Biochemist: What surface does this nanobody cover on its target, an acyl-CoA thioester hydrolase from Thermoactinomycetaceae?

Target: MAGHQFFRSIGLSPAKLEAEEKVILPMLDAGCTFEKPLYYDDIITIHTSVEEISRKTIRLKHEVFRGETRSGHGHEIRGWVRESEGRLSAVPIPDEVRTLLEQDSSSEPQAPNPWLST

Starting nanobody: DVQLVESGGGLVQAGGSLRVSCAASGRTSRIHIRGWFRQAPGKEREFVAAIFWISGDAYYADSVKGRFTISRDSAKNTVYLQMNSLKPEDTAVYYCAAVDFDDLLDDDYDDEYDYWGQGTQVTVSS

Structure prediction before any mutation:
Amino acid sequence: MAGHQFFRSIGLSPAKLEAEEKVILPMLDAGCTFEKPLYYDDIITIHTSVEEISRKTIRLKHEVFRGETRSGHGHEIRGWVRESEGRLSAVPIPDEVRTLLEQDSSSEPQAPNPWLST
Amino acid sequence: DVQLVESGGGLVQAGGSLRVSCAASGRTSRIHIRGWFRQAPGKEREFVAAIFWISGDAYYADSVKGRFTISRDSAKNTVYLQMNSLKPEDTAVYYCAAVDFDDLLDDDYDDEYDYWGQGTQVTVSS
Repeated sequence: MAGHQFFRSIGLSPAKLEAEEKVILPMLDAGCTFEKPLYYDDIITIHTSVEEISRKTIRLKHEVFRGETRSGHGHEIRGWVRESEGRLSAVPIPDEVRTLLEQDSSSEPQAPNPWLST
Repeated sequence: DVQLVESGGGLVQAGGSLRVSCAASGRTSRIHIRGWFRQAPGKEREFVAAIFWISGDAYYADSVKGRFTISRDSAKNTVYLQMNSLKPEDTAVYYCAAVDFDDLLDDDYDDEYDYWGQGTQVTVSS
């Protein structure tokens, strides 16, 4: 999942957050827009960046390129949510996490085309 | 403005299966978490299962893991609870509940679900 890969790339392992801090990053919203056609076997790059950091949520922007041409874009909203015995509450993103998100908001390595998985 | 209506409860023998349903109506476009709670006579209401509507991720109470499955049908705006390997201690009124996205993020939110159905009785006989 592109969102989970992004969080790992900045040092926020979702698996460790859940195991050690009882914090999960549920996807609260997602969407995409296809702008130009993509063909089987196209090599694409996905640029993931932080579009907005709210007190309790993170909005990620995904841009899909073939070469220099943007072929689509998407978003996902992730909540910073504490879970205990089925009780779910969004809690404030810790300052150190917010700093990590702000420093690396535009750095994302190229990734395989997730929209061409069949 | 959101209504939740449960159905599918009934009497079933221990070891049996039953599926309960919860249809939502009204302004449901911002309802991001839906779940099931249950209350046995003389006991406090307890969490059973929840599903995040957008992702389909599901969470369960330990007492039902491996036996119960929560699922959704977006076209029918309905959440289901499939209950297998039922035990007499599963006897309860099962309530559907939902959380509004805005309330989940509110600083004053107290972890209580915003909307509740009237419940459906499930009785498991030994």

Structural biologist: A patch of strands and neighbouring loops, mixing hydrophobic and charged side chains. All the structures and binding effects here are computed from models, not measured. Numbering runs sequentially along each chain, with no antibody scheme.

Biochemist: Is I31L/F101L a predicted upgrade on the start?

Structural biologist: Yes, and it becomes the running best. The start has no reliable pose for comparison. Now the binder's Leu101, in CDR3, grazes the target's Leu28, while Leu31 in CDR1 makes no lasting contact. Smaller, flexible leucine may fit better than phenylalanine at 101, but the mutations arrive together.

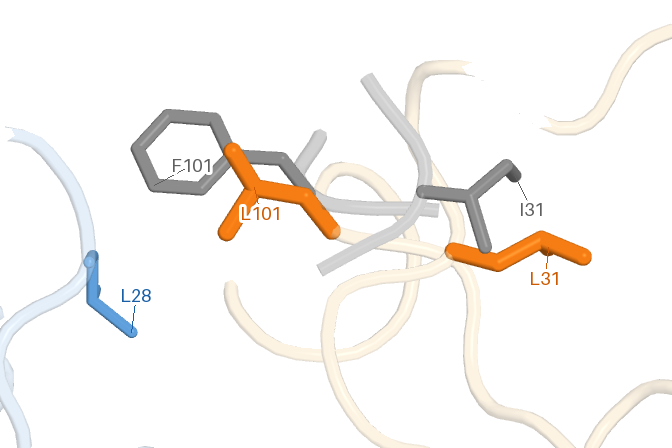
F101L and I31L near the target's Leu28, with old side chains gray, new ones orange and target residues blue. Only one of the repeated predictions is pictured each time, with dashes for its possible hydrogen bonds; the text goes by what most predictions agree on, which may be fewer bonds.

Biochemist: Is H32Y/D103S likely to strengthen binding?

Structural biologist: No, it probably weakens it. His32 in CDR1 rests against the target's Leu28, and Asp103 in CDR3 has no consistent partner. The variant finds no convincing pose, so contacts cannot tell us which mutation is responsible.

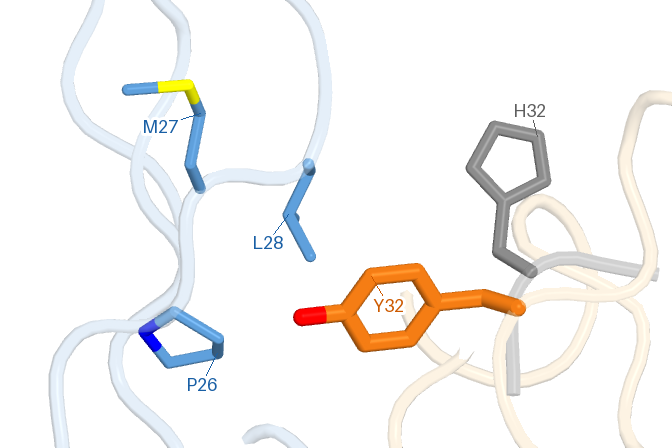
H32Y beside the target's Pro26, Met27 and Leu28.

Biochemist: Should L104I/D107W gain or lose predicted affinity?

Structural biologist: It likely loses some, and no dependable pose emerges. In CDR3, Leu104 lies against the target's Ser89 and Ala90, with a backbone hydrogen bond to the latter, while Asp107 forms salt bridges with the target's Arg55 and Lys56. Tryptophan cannot supply that charge, a plausible cost, though isoleucine's branching could also matter.

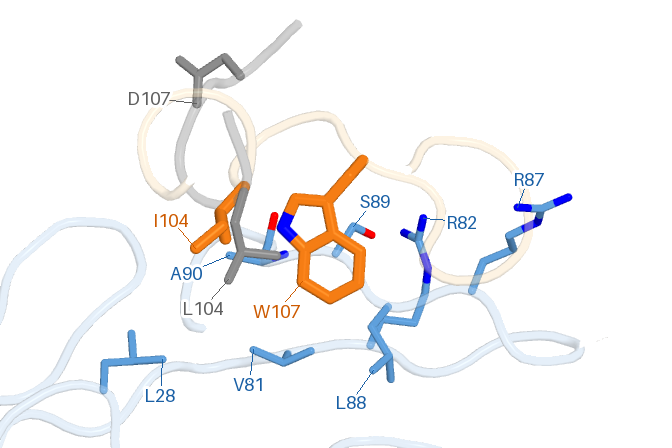
D107W and L104I laid onto the earlier pose, near target residues including Leu28, Leu88, Ser89 and Ala90.

Biochemist: Is L105I/Y113F an upgrade in the models?

Structural biologist: Yes, and both CDR3 mutations carry forward. Leu105 has a backbone hydrogen bond to the target's Lys56 and packs against Thr57; Ile105 only brushes Ser54, Thr57 and Ile77. Phe113, like the tyrosine, skims the target's Leu88. Any benefit may come from the accompanying shift in pose, which brings the binder's Ile33 and Phe52 onto the target's Leu28, and Leu101 onto its Asp29, at the expense of other contacts.

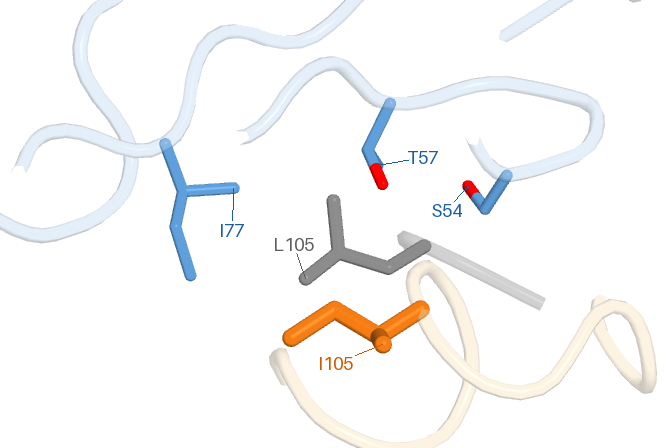
L105I near the target's Ser54, Thr57 and Ile77, with the old binder laid onto the new pose.

Biochemist: Is R30N/I54V/V99L/I105L likely to strengthen binding?

Structural biologist: No, it is probably neutral, so the running best stays. Asn30 in CDR1 loses arginine's faint contact with the target's Asp29, and Val54 in CDR2 meets Leu28 and Asp29 as isoleucine does. In CDR3, Leu99 reaches the target's Leu88, and Leu105 regains its hydrogen bond to Lys56. The pose shifts, pulling the binder's Ile33 and Phe52 off Leu28, so gains and losses may cancel.

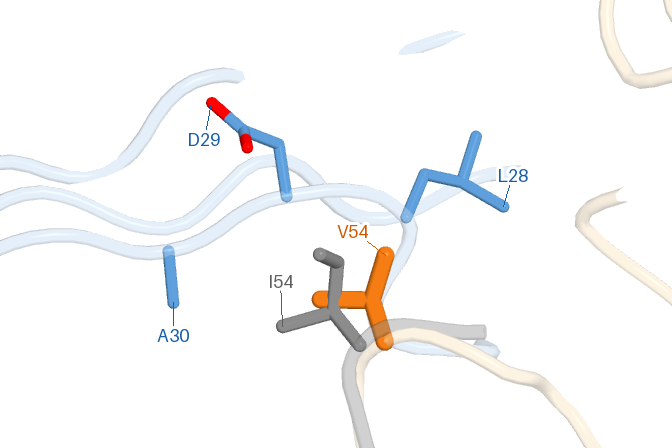
I54V beside the target's Leu28, Asp29 and Ala30.

Biochemist: Would you expect Y59F/L101I to gain or lose affinity?

Structural biologist: It likely loses a great deal, and the models cannot place it confidently. In the running best, Tyr59 in CDR2 leans on the target's Ile24, and Leu101 on its Leu28 and Asp29. Either the missing hydroxyl or isoleucine's branch close to the backbone could disturb that fit.

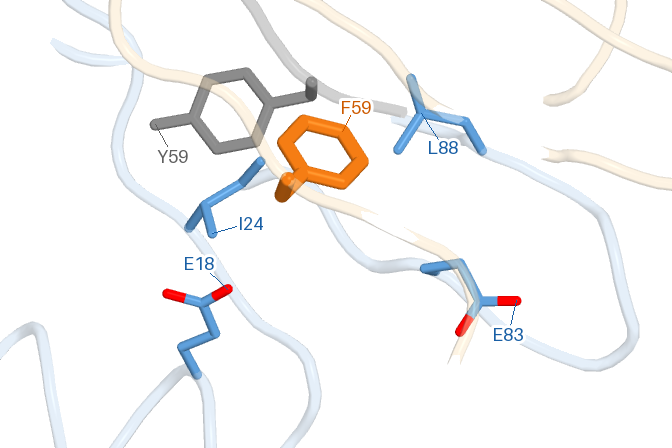
Y59F with the target's Glu18, Ile24, Glu83 and Leu88.

Biochemist: Is R30N/H32Y a predicted upgrade?

Structural biologist: No, a large downgrade, with no trustworthy pose. His32 donates or accepts a hydrogen bond at the backbone of the target's Leu28 and packs against Asp29, which the binder's Arg30 lightly touches. Changing both CDR1 residues may remove too much support along that strand.

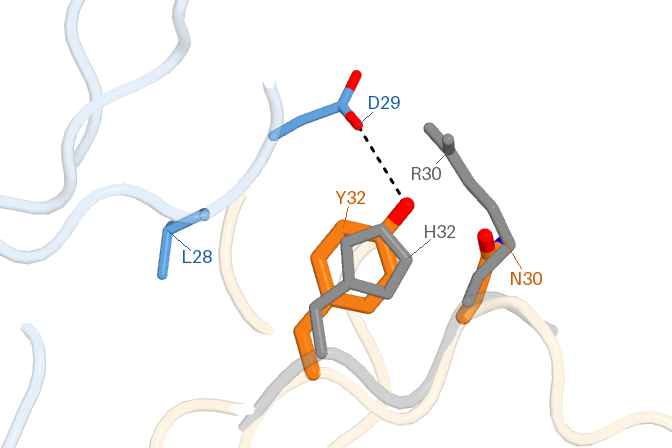
H32Y and R30N beside the target's Leu28 and Asp29.

Biochemist: Is H32Y/I54V/Y109D/F113W likely to strengthen binding?

Structural biologist: Yes, likely, and this is the new running best. Tyr32 trades histidine's hydrogen bond for packing on the target's Leu28, and Val54 covers Met27 and Leu28 instead of Leu28 and Asp29. In CDR3, Asp109 gives up tyrosine's contact with the target's Ala90, keeps the backbone hydrogen bond to Lys56 and adds a salt bridge to it. Trp113 has no stable contact.

An acid suits that basic loop, but no single mutation can take the credit. Tyr32 appears in two unfavorable variants as well, so its effect seems to depend on its company.

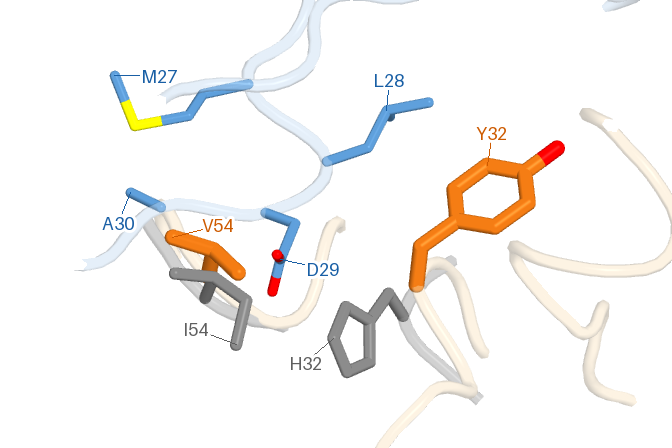
I54V and H32Y along the target's Met27, Leu28, Asp29 and Ala30.

Biochemist: Is S55A/I105P likely to gain or lose affinity?

Structural biologist: Likely to lose it heavily. Ala55 in CDR2 just reaches the target's Met27, where serine has no regular contact, but Pro105 abandons isoleucine's packing on Thr57. The pose moves, breaking the binder's Arg30 salt bridge to the target's Asp29 and lifting Leu104 off Thr57. Proline may distort CDR3.

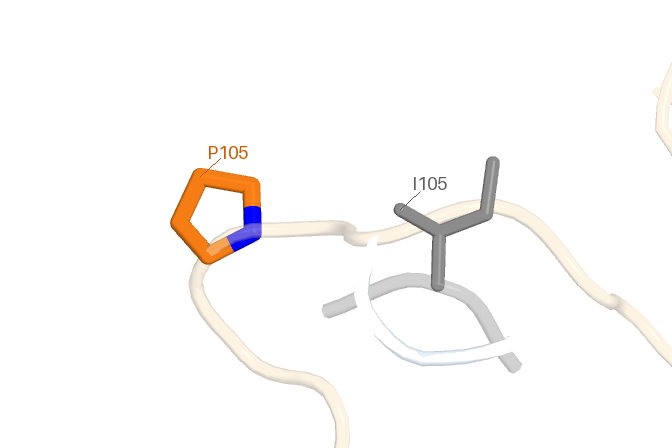
I105P with the old binder laid onto the new pose and no target residue close enough to draw.

Biochemist: Do the models make Y59W/L104N an upgrade?

Structural biologist: No, a steep downgrade. Trp59 keeps tyrosine's contacts with the target's Ile24, Glu83 and Leu88. Asn104 leaves leucine's place against Lys56 and Thr57 to pack on Arg55 and hydrogen-bond to its backbone. The binder shifts and again loses its Arg30 salt bridge. Lost hydrophobic packing at 104 could be the cause, as could extra bulk at 59.

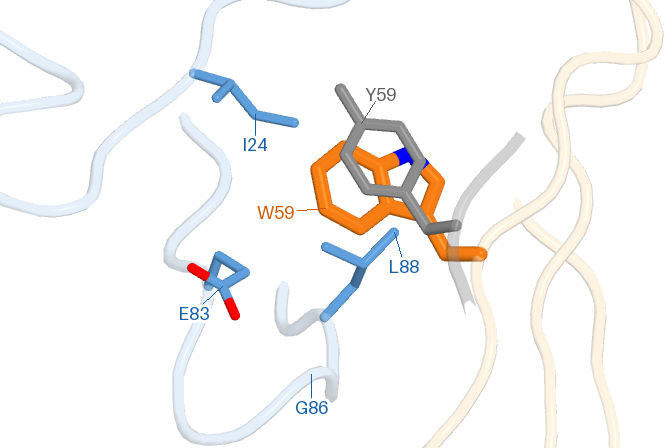
Y59W among the target's Ile24, Glu83, Gly86 and Leu88.

Biochemist: Is Y59F/D109N likely to strengthen binding?

Structural biologist: No, probably neutral, and it is not kept. Phe59 preserves tyrosine's contacts, while Asn109 retains the backbone hydrogen bond to the target's Lys56 without the salt bridge. Neither the hydroxyl nor that charge looks essential here, which casts suspicion on L101I in the earlier pairing with Y59F.

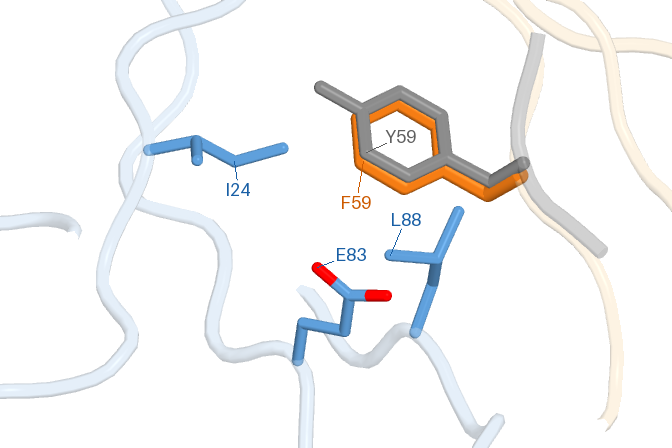
Y59F against the target's Ile24, Glu83 and Leu88.

Biochemist: Does I105P alone gain or lose predicted affinity?

Structural biologist: It likely loses a lot. Ile105 sits against the target's Thr57, whereas the proline variant has no credible pose. This isolates the mutation. Leucine and isoleucine are both accommodated here, so proline's constrained backbone and missing amide hydrogen are plausible culprits.

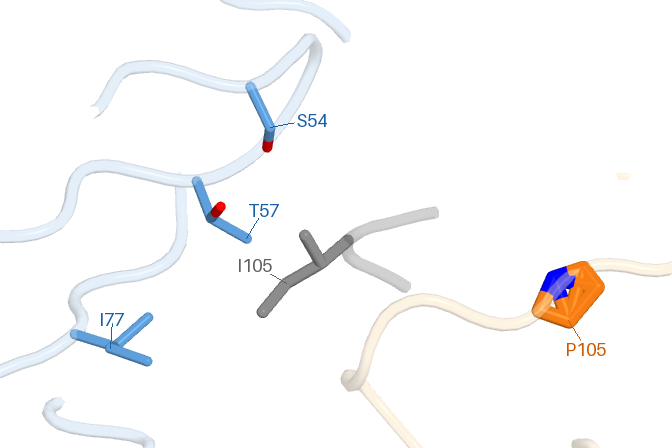
I105P laid onto the earlier pose, near the target's Ser54, Thr57 and Ile77.

Biochemist: Is R30S/I105P a predicted upgrade?

Structural biologist: No, a severe downgrade, again without a reliable pose. Serine cannot replace Arg30's salt bridge to the target's Asp29, but proline alone does comparable damage, so we learn little about position 30.

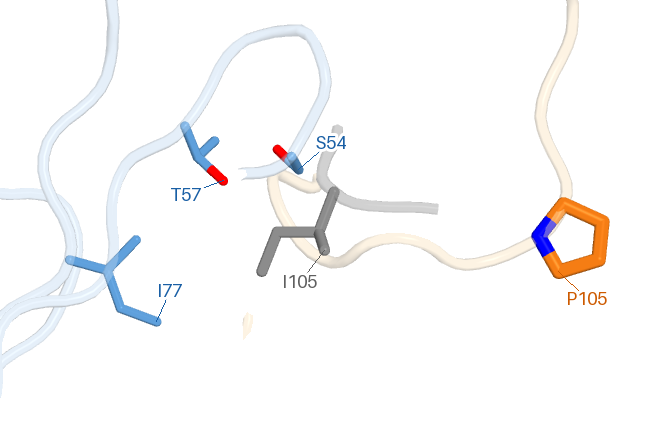
I105P from this pair laid onto the earlier pose, beside the target's Ser54, Thr57 and Ile77.

Biochemist: Is V99N likely to strengthen binding?

Structural biologist: Yes, likely, and it joins the running best. Neither valine nor asparagine at this CDR3 position holds a contact with the target, so the contacts do not explain it. An effect on the loop's own shape is possible.

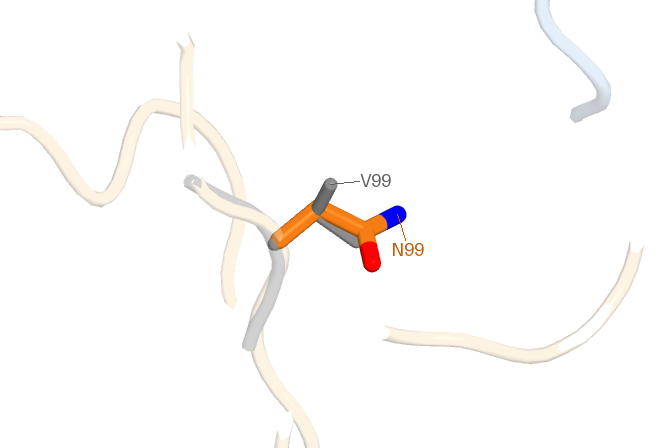
V99N, with no target residue close enough to draw.

Biochemist: Should we expect L101F to gain or lose affinity?

Structural biologist: To lose it, substantially. Leu101 nestles against the target's Leu28, Asp29 and Ile77. Phenylalanine keeps Leu28 but otherwise meets Lys56, Thr57, Val81 and Ala90 in a shifted pose. The binder's Arg30 loses its salt bridge, Val54 leaves the target's Met27, and Tyr59 leaves its Ile24. The ring seems to find room only by dislodging the other loops.

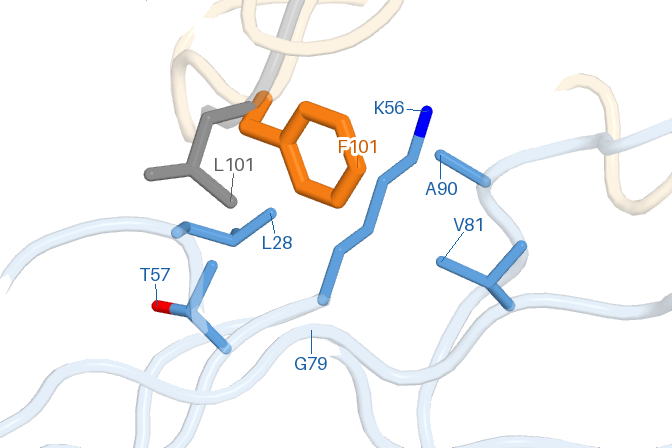
L101F near target residues including Leu28, Lys56, Thr57 and Val81, with the old binder laid onto the new pose.

Biochemist: Is L101Q/D109G an upgrade by prediction?

Structural biologist: No, a large downgrade. Gln101 only grazes the target's Leu28 and Asp29. Asp109 by now pairs with the target's Arg55 and Lys56, and glycine holds neither. The binder's Arg30 and Asp107 lose their salt bridges too. Poorer hydrophobic packing and a looser, less acidic CDR3 may both contribute.

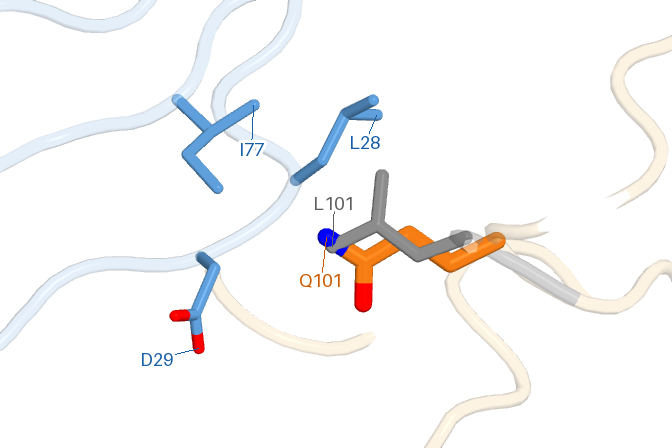
L101Q beside the target's Leu28, Asp29 and Ile77.

Biochemist: Is W113Y likely to strengthen binding?

Structural biologist: No, probably neutral, so tryptophan stays. Neither ring keeps a contact with the target, which fits the indifference.

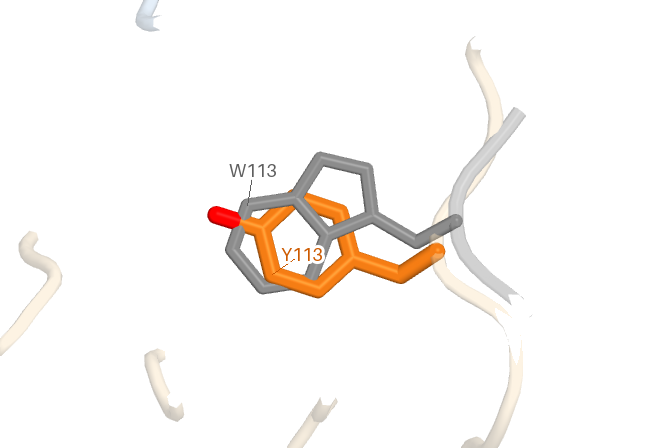
W113Y, with no target residue near enough to show.

Biochemist: Which design comes out best overall?

Structural biologist: The one carrying I31L/H32Y/I54V/V99N/F101L/L105I/Y109D/Y113W. It is predicted to be far better than the start, though its modelled interface is only moderately confident.

Final nanobody: DVQLVESGGGLVQAGGSLRVSCAASGRTSRLYIRGWFRQAPGKEREFVAAIFWVSGDAYYADSVKGRFTISRDSAKNTVYLQMNSLKPEDTAVYYCAANDLDDLIDDDDDDEWDYWGQGTQVTVSS

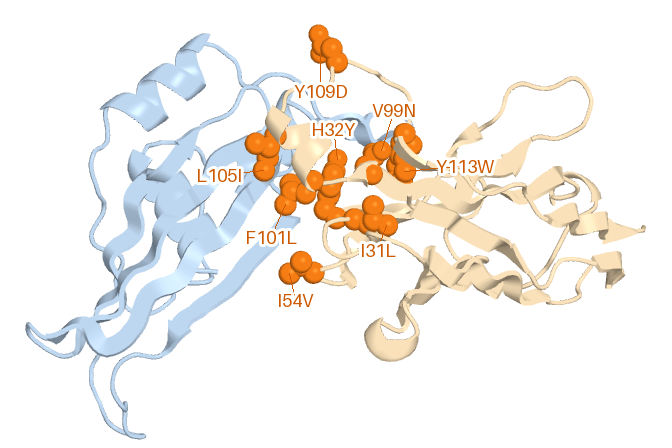
The final complex, with the target pale blue, the binder pale orange and side chains that differ from the start as orange spheres.

Biochemist: So what does this target want from a binder?

Structural biologist: The predictions favor hydrophobic cover for the target's Leu28, supplied by the binder's Tyr32, Phe52, Val54 and Leu101. Leucine is the preferred residue at 101, where phenylalanine alone is costly and isoleucine and glutamine appear only in poor variants. An aromatic ring at 59, tyrosine or apparently phenylalanine, lies across the target's Ile24, Glu83 and Leu88, while the framework's Phe47 meets its Gly86. Leucine at 104 packs against the target's Lys56 and Thr57.

Around that core, they favor complementary charges: the binder's Arg30 facing the target's Asp29, Asp107 facing Arg55, and Asp109 facing Arg55 and Lys56, although asparagine at 109 seems tolerable. Asparagine is preferred to valine at 99 for unclear reasons, and 113 accepts either tryptophan or tyrosine. The things to avoid are proline at 105, an aromatic ring at 101, and any new contact that comes at the price of pulling the other loops out of place.